Side-chain requirements of a nanobody against a ribonuclease P protein

The protein component of ribonuclease P from an unclassified Zixibacteria bacterium posed a problem of mixed chemistry. Its site placed lysines and arginines beside acidic residues and exposed aromatic rings, so a binder had to cover nonpolar surface without stranding charged groups away from water. Both the structures and the binding outcomes described here were computed rather than measured.

Target sequence: MKDESLPKLLILKSKKEFEEVFEKGSRKSSGNLTIYCYTSNQPGIKFGFLADKRIKKSVSRNKLKRWLREIVRKNKEKFSSGQKTIFFAKKEALDKTYWDLYADFEKLFE

Starting nanobody: QVQLVESGGGLVQAEGSLRLSCLVSGDDYIDLFIGWYRQAPGKQREFVARIFDMFGDTYADSVRGRFTISKDNSKKTLYLQMGSLQPEDTAVYYCRLLGGEDYWGQGTQVTVSS

Co-folded model of the target and the binder:
Amino acid sequence: MKDESLPKLLILKSKKEFEEVFEKGSRKSSGNLTIYCYTSNQPGIKFGFLADKRIKKSVSRNKLKRWLREIVRKNKEKFSSGQKTIFFAKKEALDKTYWDLYADFEKLFE
Amino acid sequence: QVQLVESGGGLVQAEGSLRLSCLVSGDDYIDLFIGWYRQAPGKQREFVARIFDMFGDTYADSVRGRFTISKDNSKKTLYLQMGSLQPEDTAVYYCRLLGGEDYWGQGTQVTVSS
């Protein structure tokens, strides 16, 4: 179980942490996915997962966030110490597959 | 494409009130991170207030208790209710929108006379 999930220590929790990434970080977008990434001097890697609130059903928003967590979990080696990254699933992602999001992820990290 | 248009600025006496509006045209903004910034003459642009539906409102210490941020998603409009205005609140006020991209308005001038 733990080997297949992102530990909670790797998850952005507070409003302040999200705001830091939004204010100081860079933004990239591809189709269905936007990322915000900020690299600090503090060690460690942190991830945030958001889904567009225009997606009315919470079950759908949680599915998209779960897919993004899984994509990140399988690609942890692409991240370096100090990086804080927010993954935002756009409304357009609602009609897409896990693999569509994976393709967007790969494009943003090529 | 998104455009942000601020309005409601003007000249007001100290201790007065103003309500700023920011109309968002283009894409739906209701699930976006949006806020107000200001730039006084000769100073750097500074944060005033922001709203993020997931996390609620955040205010700069200098305006906490005097300013109130709100939004009306059906009208795609962000508001800043400014009360107990002081001369140091004189600035150009800008709205800023994040979500997919980072957008800034052109600004509206607020001048507070003593």
């Amino acid at each position: 179980m733990k080997d297949e999930s992102l530990p909670k220590l790797l998850i952005l929790k507070s409003k302040k942490e999200f705001e830091e990434v939004f204010e100081k970080g860079s933004r990239k977008s591809s189709g269905n996915l936007t990322i915000y990434c900020y690299t600090s001097n503090q060690p460690g890697i942190k991830f945030g997962f958001l889904a567009d609130k225009r997606i009315k059903k919470s079950v759908s928003r949680n599915k998209l966030k779960r897919w993004l967590r899984e994509i990140v979990r399988k690609n942890k080696e692409k991240f370096s110490s100090g990086q804080k990254t927010i993954f935002f699933a756009k409304k357009e992602a609602l009609d897409k597959t896990y693999w569509d999001l994976y393709a967007d992820f790969e494009k943003l990290f090529e | 494409q998104v455009q942000l248009v601020e309005s409601g600025g003007g000249l007001v006496q100290a201790e007065g009130s103003l309500r700023l509006s920011c109309l968002v045209s283009g894409d739906d903004y209701i699930d976006l991170f949006i806020g107000w910034y200001r730039q006084a003459p000769g100073k750097q642009r500074e944060f005033v207030a922001r709203i993020f539906d997931m996390f609620g409102d955040t205010y700069a210490d200098s305006v906490r208790g005097r300013f109130t941020i709100s939004k009306d998603n059906s009208k795609k409009t962000l508001y800043l209710q400014m009360g107990s205005l002081q001369p140091e609140d004189t600035a150009v006020y800008y709205c800023r929108l994040l979500g997919g991209e980072d957008y800034w308005g052109q600004g509206t001038q607020v001048t507070v006379s003593s």

Numbering ran sequentially along each chain, without an antibody scheme. At each step a script edited the parent, the best design so far.

Step 1. R50S and T58R altered the binder's CDR2 loop, where Arg50 formed salt bridges with target Glu19 and Glu23, and Thr58 hydrogen-bonded to target Lys15 and Glu19. Predicted engagement waned sharply. No reliable complex emerged; lost charge pairing and a new cation near Lys15 were both plausible causes.

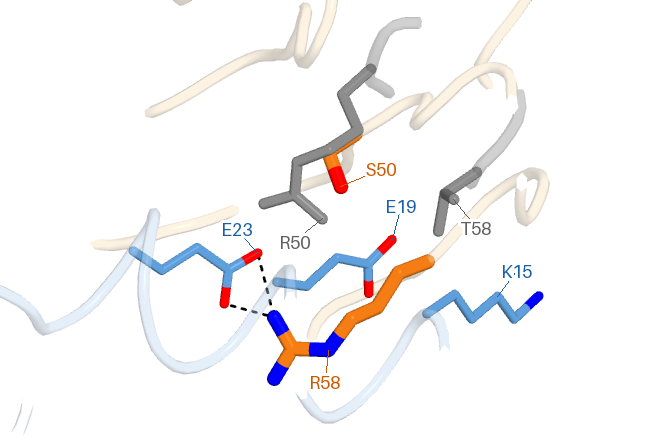
R50S and T58R, with old side chains gray, new ones orange, and target Lys15, Glu19 and Glu23 blue. These views use one predicted model apiece and draw its polar contacts as dashes; the discussion ignores those that don't recur across predictions.

Step 2. The binder was changed by F52Y and R96K, at a ring resting on target Phe22 and a CDR3 arginine paired with target Glu23. Modelled binding was impaired. The pose shifted, and Tyr52 touched target Glu19 and Phe22, while Lys96 found no lasting partner, perhaps lacking arginine's reach.

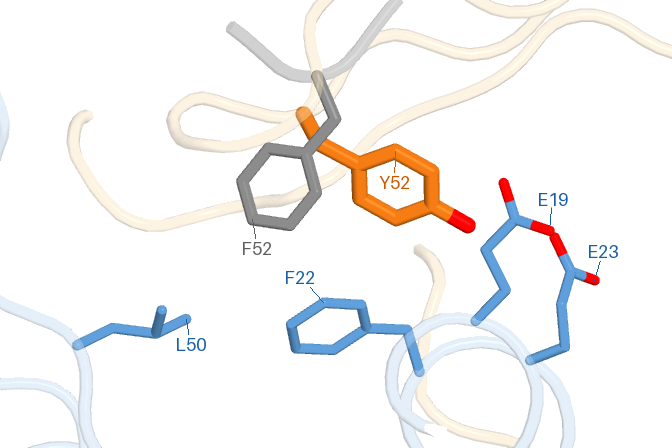
F52Y beside target Glu19, Phe22 and Glu23.

Step 3. D31Q neutralized a CDR1 charge near target Asp52, while T58R replaced the hydroxyl bonded to target Lys15 and Glu19. With both introduced, binding was expected to weaken. The pose was uncertain, but the cost of Arg58 may have outweighed any relief of repulsion.

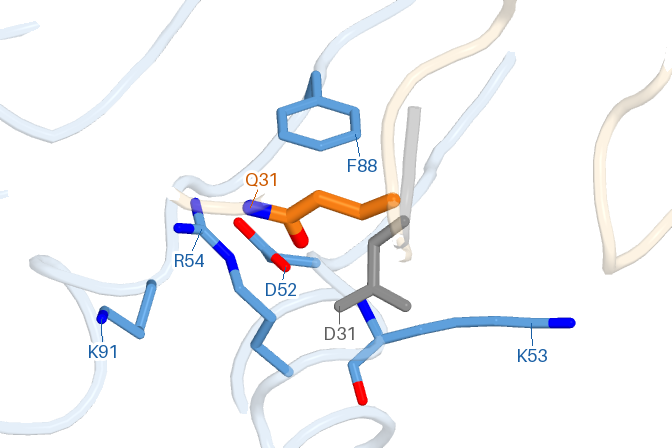
D31Q laid onto the parent's pose, near target Asp52, Lys53 and Arg54.

Step 4. F52G and F55N removed two CDR2 rings, the first lying against target Phe22, the second against target Ser14, Lys15 and Phe18. The variant showed a large loss of predicted affinity. It could not be placed reliably, possibly because too little nonpolar surface remained.

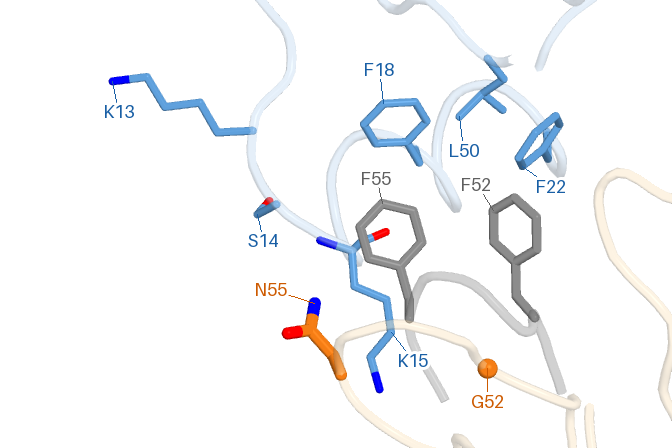
F52G and F55N laid onto the parent's pose, near target Lys15, Phe18 and Phe22.

Step 5. F52H and F55G replaced the same rings, over target Phe22 and Phe18 respectively. The computed verdict was strongly detrimental. No dependable structure resulted, but polar histidine and minimal glycine were presumably poor substitutes for hydrophobic packing.

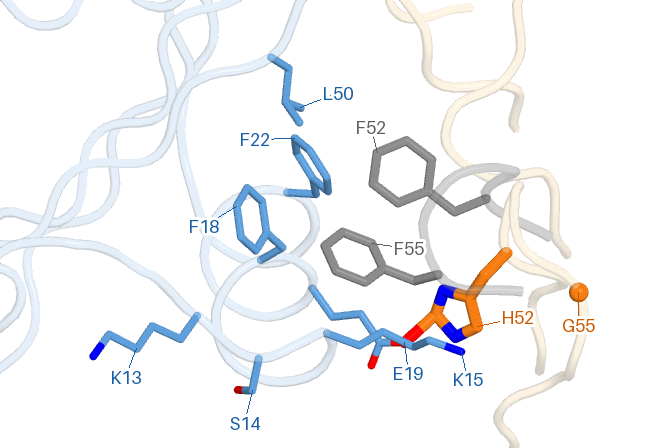
F52H and F55G beside target Lys15, Phe18 and Phe22.

Step 6. I30V shortened a CDR1 side chain touching target Arg54, and F52H again changed the partner of target Phe22. Modelled engagement waned, and the pose was unresolved. The loss was smaller than in step 5, consistent with a benefit from retaining binder Phe55.

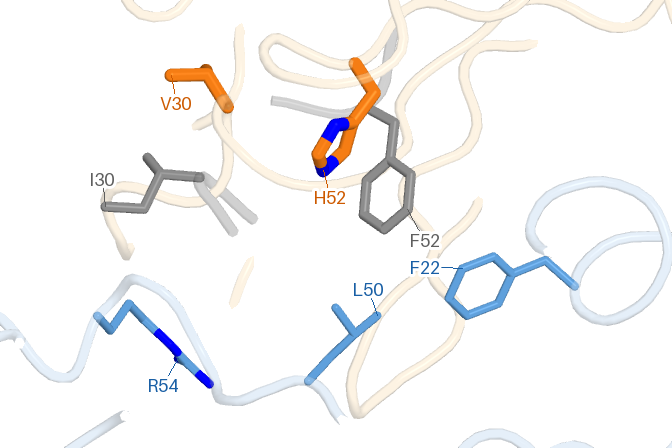
I30V and F52H beside target Phe22, Leu50 and Arg54.

Step 7. D31E lengthened the acid near target Asp52, and R96E reversed the charge paired with target Glu23. Severe impairment of predicted binding followed. No trustworthy pose was found, although turning a salt bridge into a repulsion offered a likely explanation.

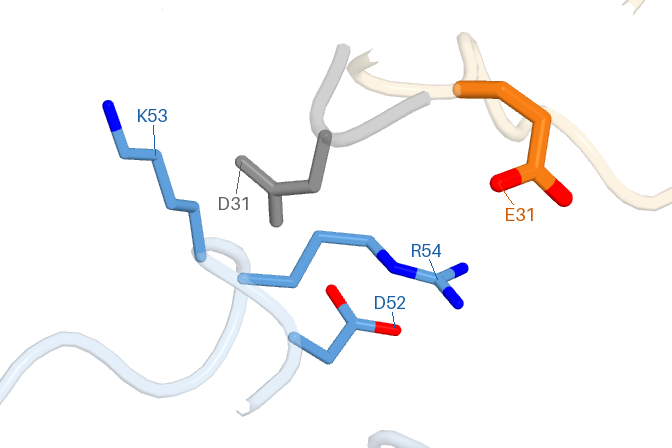
D31E laid onto the parent's pose, near target Asp52, Lys53 and Arg54.

Step 8. D28A trimmed a CDR1 residue lying against target Arg54, and F52L made the partner of target Phe22 aliphatic. Binding was predicted to improve, and the variant replaced the starting design as parent. Leu52 still met Phe22, suggesting that no ring was needed. Ala28 only grazed Arg54, but binder Asp27 gained salt bridges to target Arg54 and Lys91. Either edit could have supplied the benefit.

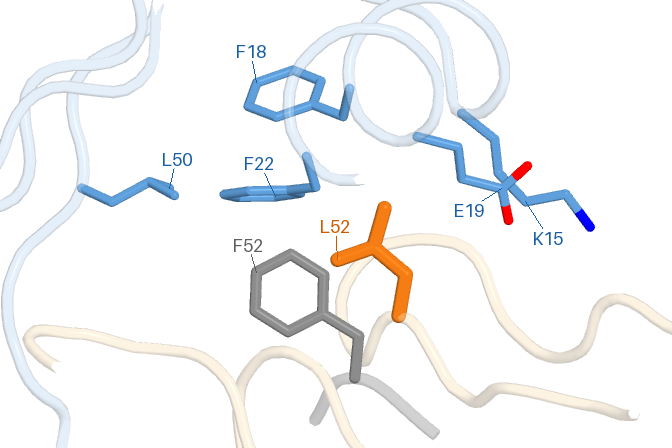
F52L beside target Phe18, Phe22 and Leu50.

Step 9. G99K and G100N added side chains to CDR3 glycines whose backbones bonded to target Tyr36 and Thr34, respectively. Predicted affinity fell. Lys99 kept its bond but sat near the like charge of target Arg54, Asn100 made only glancing contacts, and binder Glu101 lost its salt bridge to target Lys90. Each may have contributed.

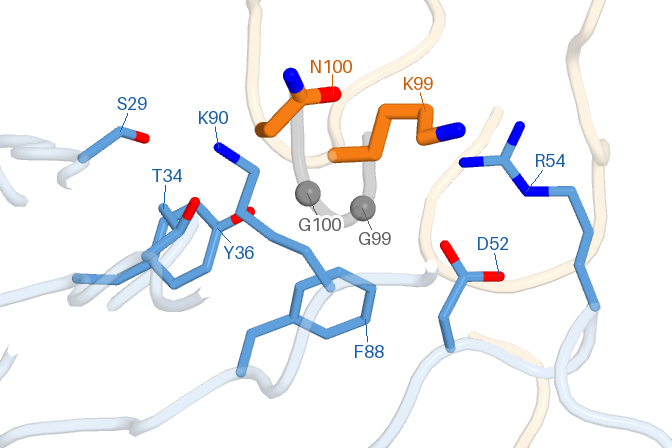
G99K and G100N beside target Thr34, Tyr36 and Arg54.

Step 10. G56R changed a glycine that skimmed target Lys15, and L98E a leucine seated on target Phe22 and Tyr36. The pair was computed to be highly detrimental. With no reliable pose, the causes could only be inferred: a cation beside Lys15, or a carboxylate pressed against aromatic rings.

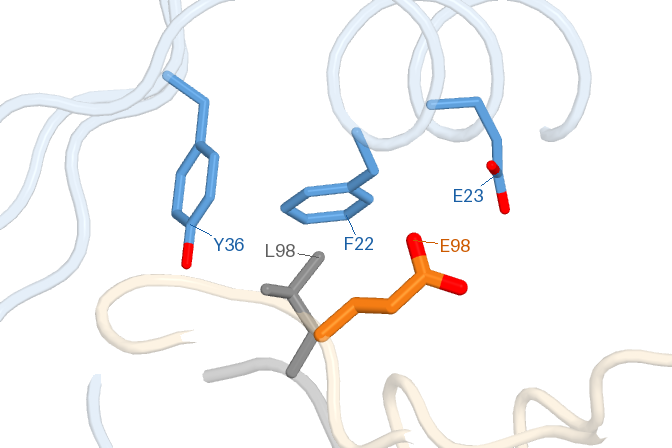
L98E laid onto the parent's pose, near target Phe22, Glu23 and Tyr36.

Step 11. Y29D replaced a CDR1 ring lying on target Lys53 and Arg54, while L98I reshaped the contact with target Phe22 and Tyr36. Predicted engagement intensified, and both edits were carried forward. Both residues kept those partners, and Asp29 added a hydrogen bond to the Lys53 backbone. Its basic neighbours probably offset the nearby negative charge of target Asp52, though Ile98 may also have helped.

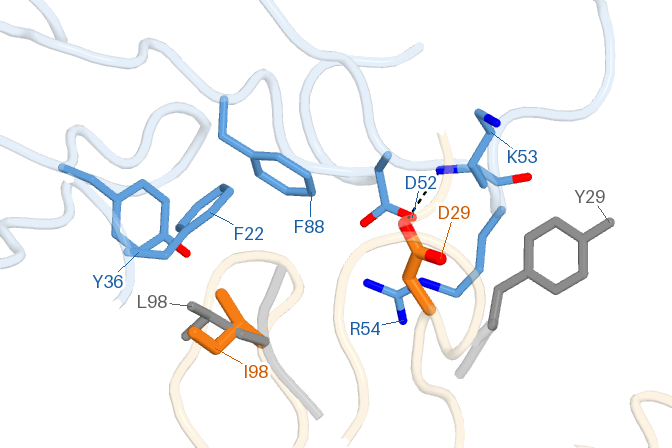
Y29D and L98I beside target Phe22, Tyr36, Lys53 and Arg54.

Step 12. F55D replaced the ring covering target Lys13, Ser14, Lys15 and Phe18, and E101D shortened a CDR3 acid bridging target Arg27 and Lys90. The modelled consequence was impaired binding. Asp55 retained only Lys15, and Asp101 only Arg27, suggesting that both coverage and reach mattered.

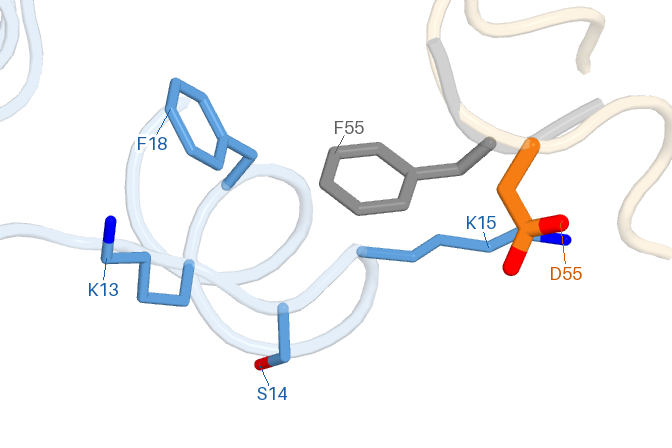
F55D beside target Lys13, Ser14, Lys15 and Phe18.

Step 13. L52Y enlarged the residue on target Phe22, and D53V removed an acid paired with target Lys53. Once these were introduced, binding was expected to weaken greatly. Val53 scarcely reached Lys53, while Tyr52 spread onto target Lys15 and Glu19. Binder Asp57 and Thr58 each lost a hydrogen bond there, so crowding may have compounded the missing salt bridge.

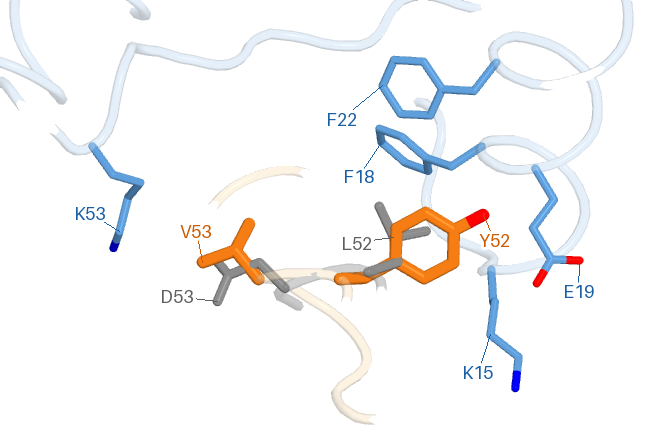
L52Y and D53V beside target Lys15, Glu19, Phe22 and Lys53.

Step 14. F55D again removed the ring beside target Phe18, now with G100D at a glycine bonded to target Thr34 and Tyr36. Predicted affinity dropped steeply. Asp100 gained a salt bridge to target Arg54, but Asp55 held only target Lys15, and binder Leu52 left target Phe22. The new ion pair apparently could not repay the lost packing.

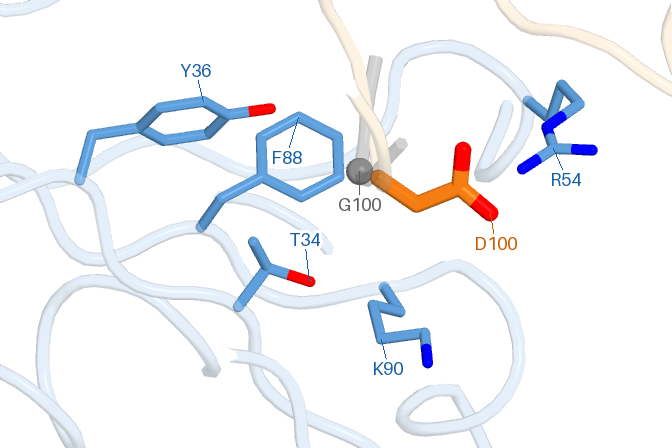
G100D beside target Thr34, Arg54 and Lys90.

Step 15. I98W enlarged the residue on target Phe22 and Tyr36, and D102G removed an acid that brushed target Arg27. The prediction was strongly unfavourable. Gly102 had no stable contact, Trp98 traded Tyr36 for target Glu23, and the pose shifted, separating binder Asp27 from target Arg54. The indole was probably too bulky for the earlier arrangement.

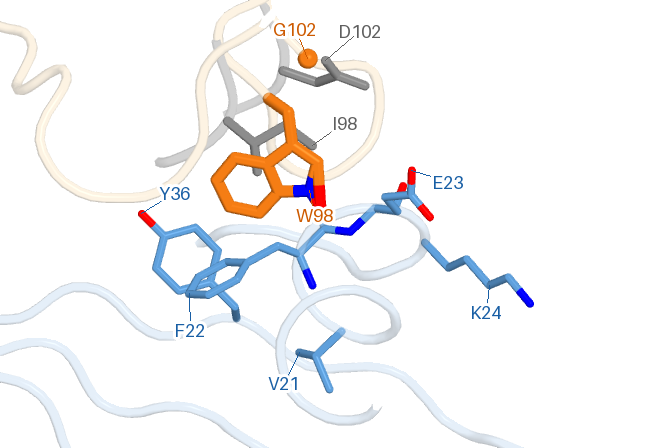
I98W and D102G, with the parent laid onto the new pose, near target Phe22, Glu23 and Tyr36.

Step 16. G99V changed a glycine lightly touching target Tyr36 and Phe88, and E101A removed the acid bridging target Arg27 and Lys90. Computed engagement waned markedly. Neither new side chain made substantial contact, and binder Asp29 lost its bond to target Lys53. Little seemed to compensate for the missing salt bridges.

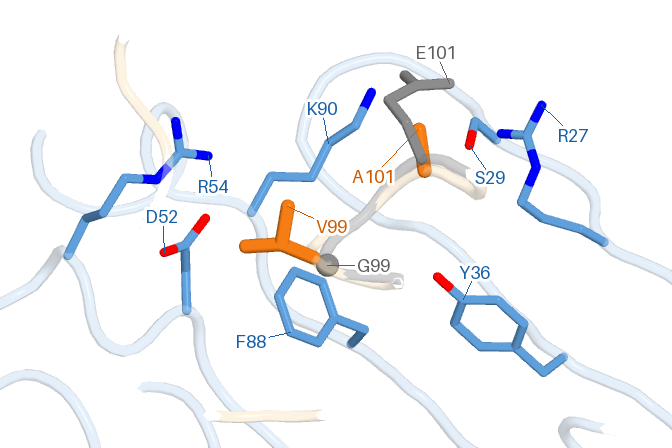
G99V and E101A beside target Arg27, Phe88 and Lys90.

Step 17. The binder received G56S, at a glycine without a steady partner, and G100F, at one bonded to target Thr34 and Tyr36. Predicted binding was enhanced, and the variant became the parent. Ser56 hydrogen-bonded to target Lys15. Phe100 kept the Thr34 backbone bond and lay across target Ser29, Asn32, Leu33, Thr34, Phe88 and Lys90. Broader packing and the serine's bonds were both credible sources of the gain.

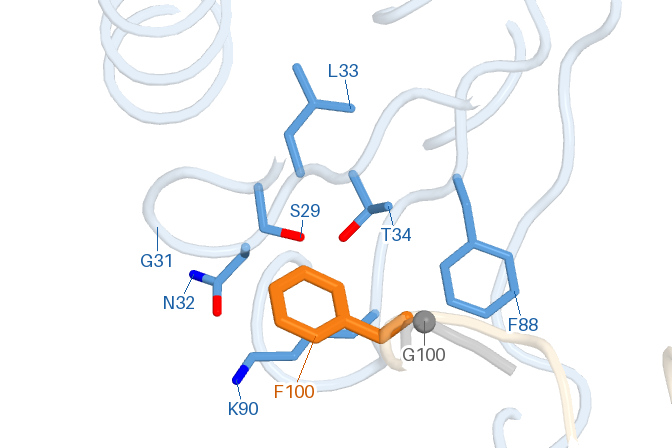
G100F beside target Ser29, Thr34, Phe88 and Lys90.

Step 18. D27Y replaced the acid bridging target Arg54 and Lys91, and S56Y the serine bonded to target Lys15. Binding was predicted to weaken severely. No convincing complex formed, perhaps because bulky, neutral rings could not reproduce those compact polar contacts.

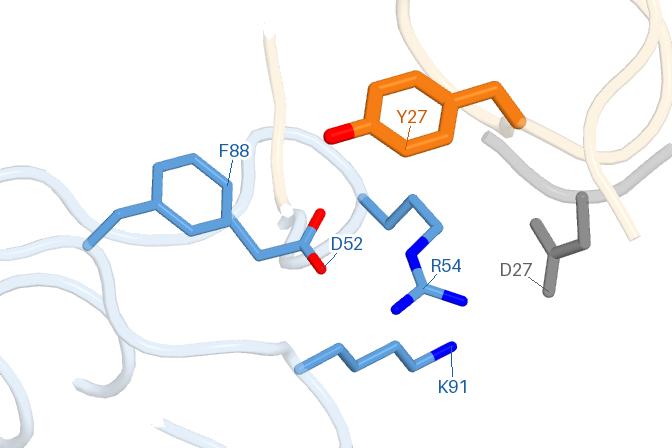
D27Y beside target Asp52, Arg54 and Lys91.

Step 19. T58S removed a methyl group from the residue bonded to target Lys15 and Glu19, and G99F enlarged the glycine bonded to target Tyr36. The result was a loss of predicted affinity. Those bonds survived, but Ser58 no longer packed against Glu19. Phe99 leaned on target Arg54 and Phe88, possibly displacing binder Asp27, which lost its backbone bond to Arg54.

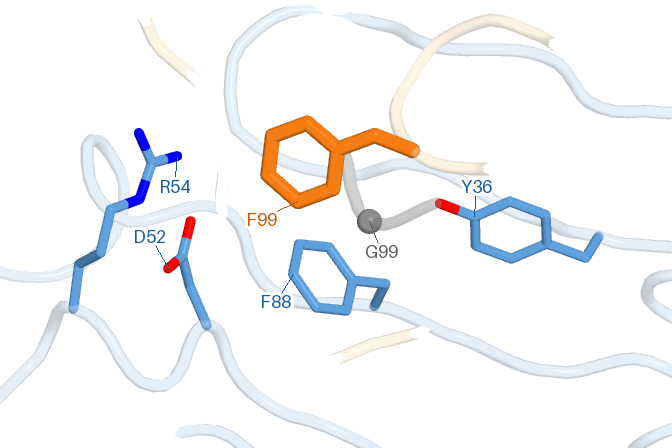
G99F beside target Tyr36, Arg54 and Phe88.

The best design was therefore that of step 17, carrying D28A, Y29D, F52L, G56S, L98I and G100F. Its interface was modelled with confidence, and its predicted binding far exceeded that of the starting nanobody.

Final sequence: QVQLVESGGGLVQAEGSLRLSCLVSGDADIDLFIGWYRQAPGKQREFVARILDMFSDTYADSVRGRFTISKDNSKKTLYLQMGSLQPEDTAVYYCRLIGFEDYWGQGTQVTVSS

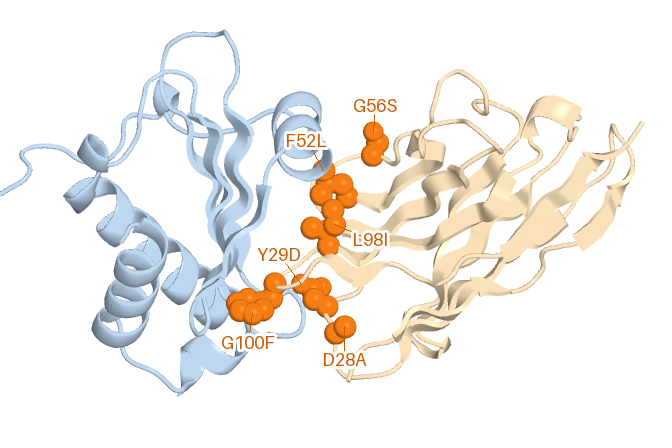
The final complex, with the target pale blue, the binder pale orange, and side chains differing from the start as orange spheres.

Because edits always came in pairs, preferences at single positions remained inferences. The predictions favoured nonpolar binder side chains over the target's aromatic residues: Phe33, Leu52 and Ile98 on Phe22, Met54 and Phe55 on Phe18, and Leu32 and Phe100 on Phe88. Around these they favoured complementary charge. Binder Arg50 and Arg96 met the acidic patch of target Glu19 and Glu23, binder Asp27, Asp29 and Asp53 faced the basic patch of target Lys53, Arg54 and Lys91, and binder Glu101 reached target Arg27. Small hydroxyl side chains, Ser56 and Thr58, suited target Lys15.

The predictions disfavoured designs that removed those salt bridges, put polar residues or glycine at binder positions 52 or 55, placed charge or great bulk at 98, or introduced large residues at 56 or 58. The binder's neighbouring CDR3 glycines differed: position 100 accommodated a broad hydrophobic ring, whereas every design with a side chain at 99 was predicted to bind less well.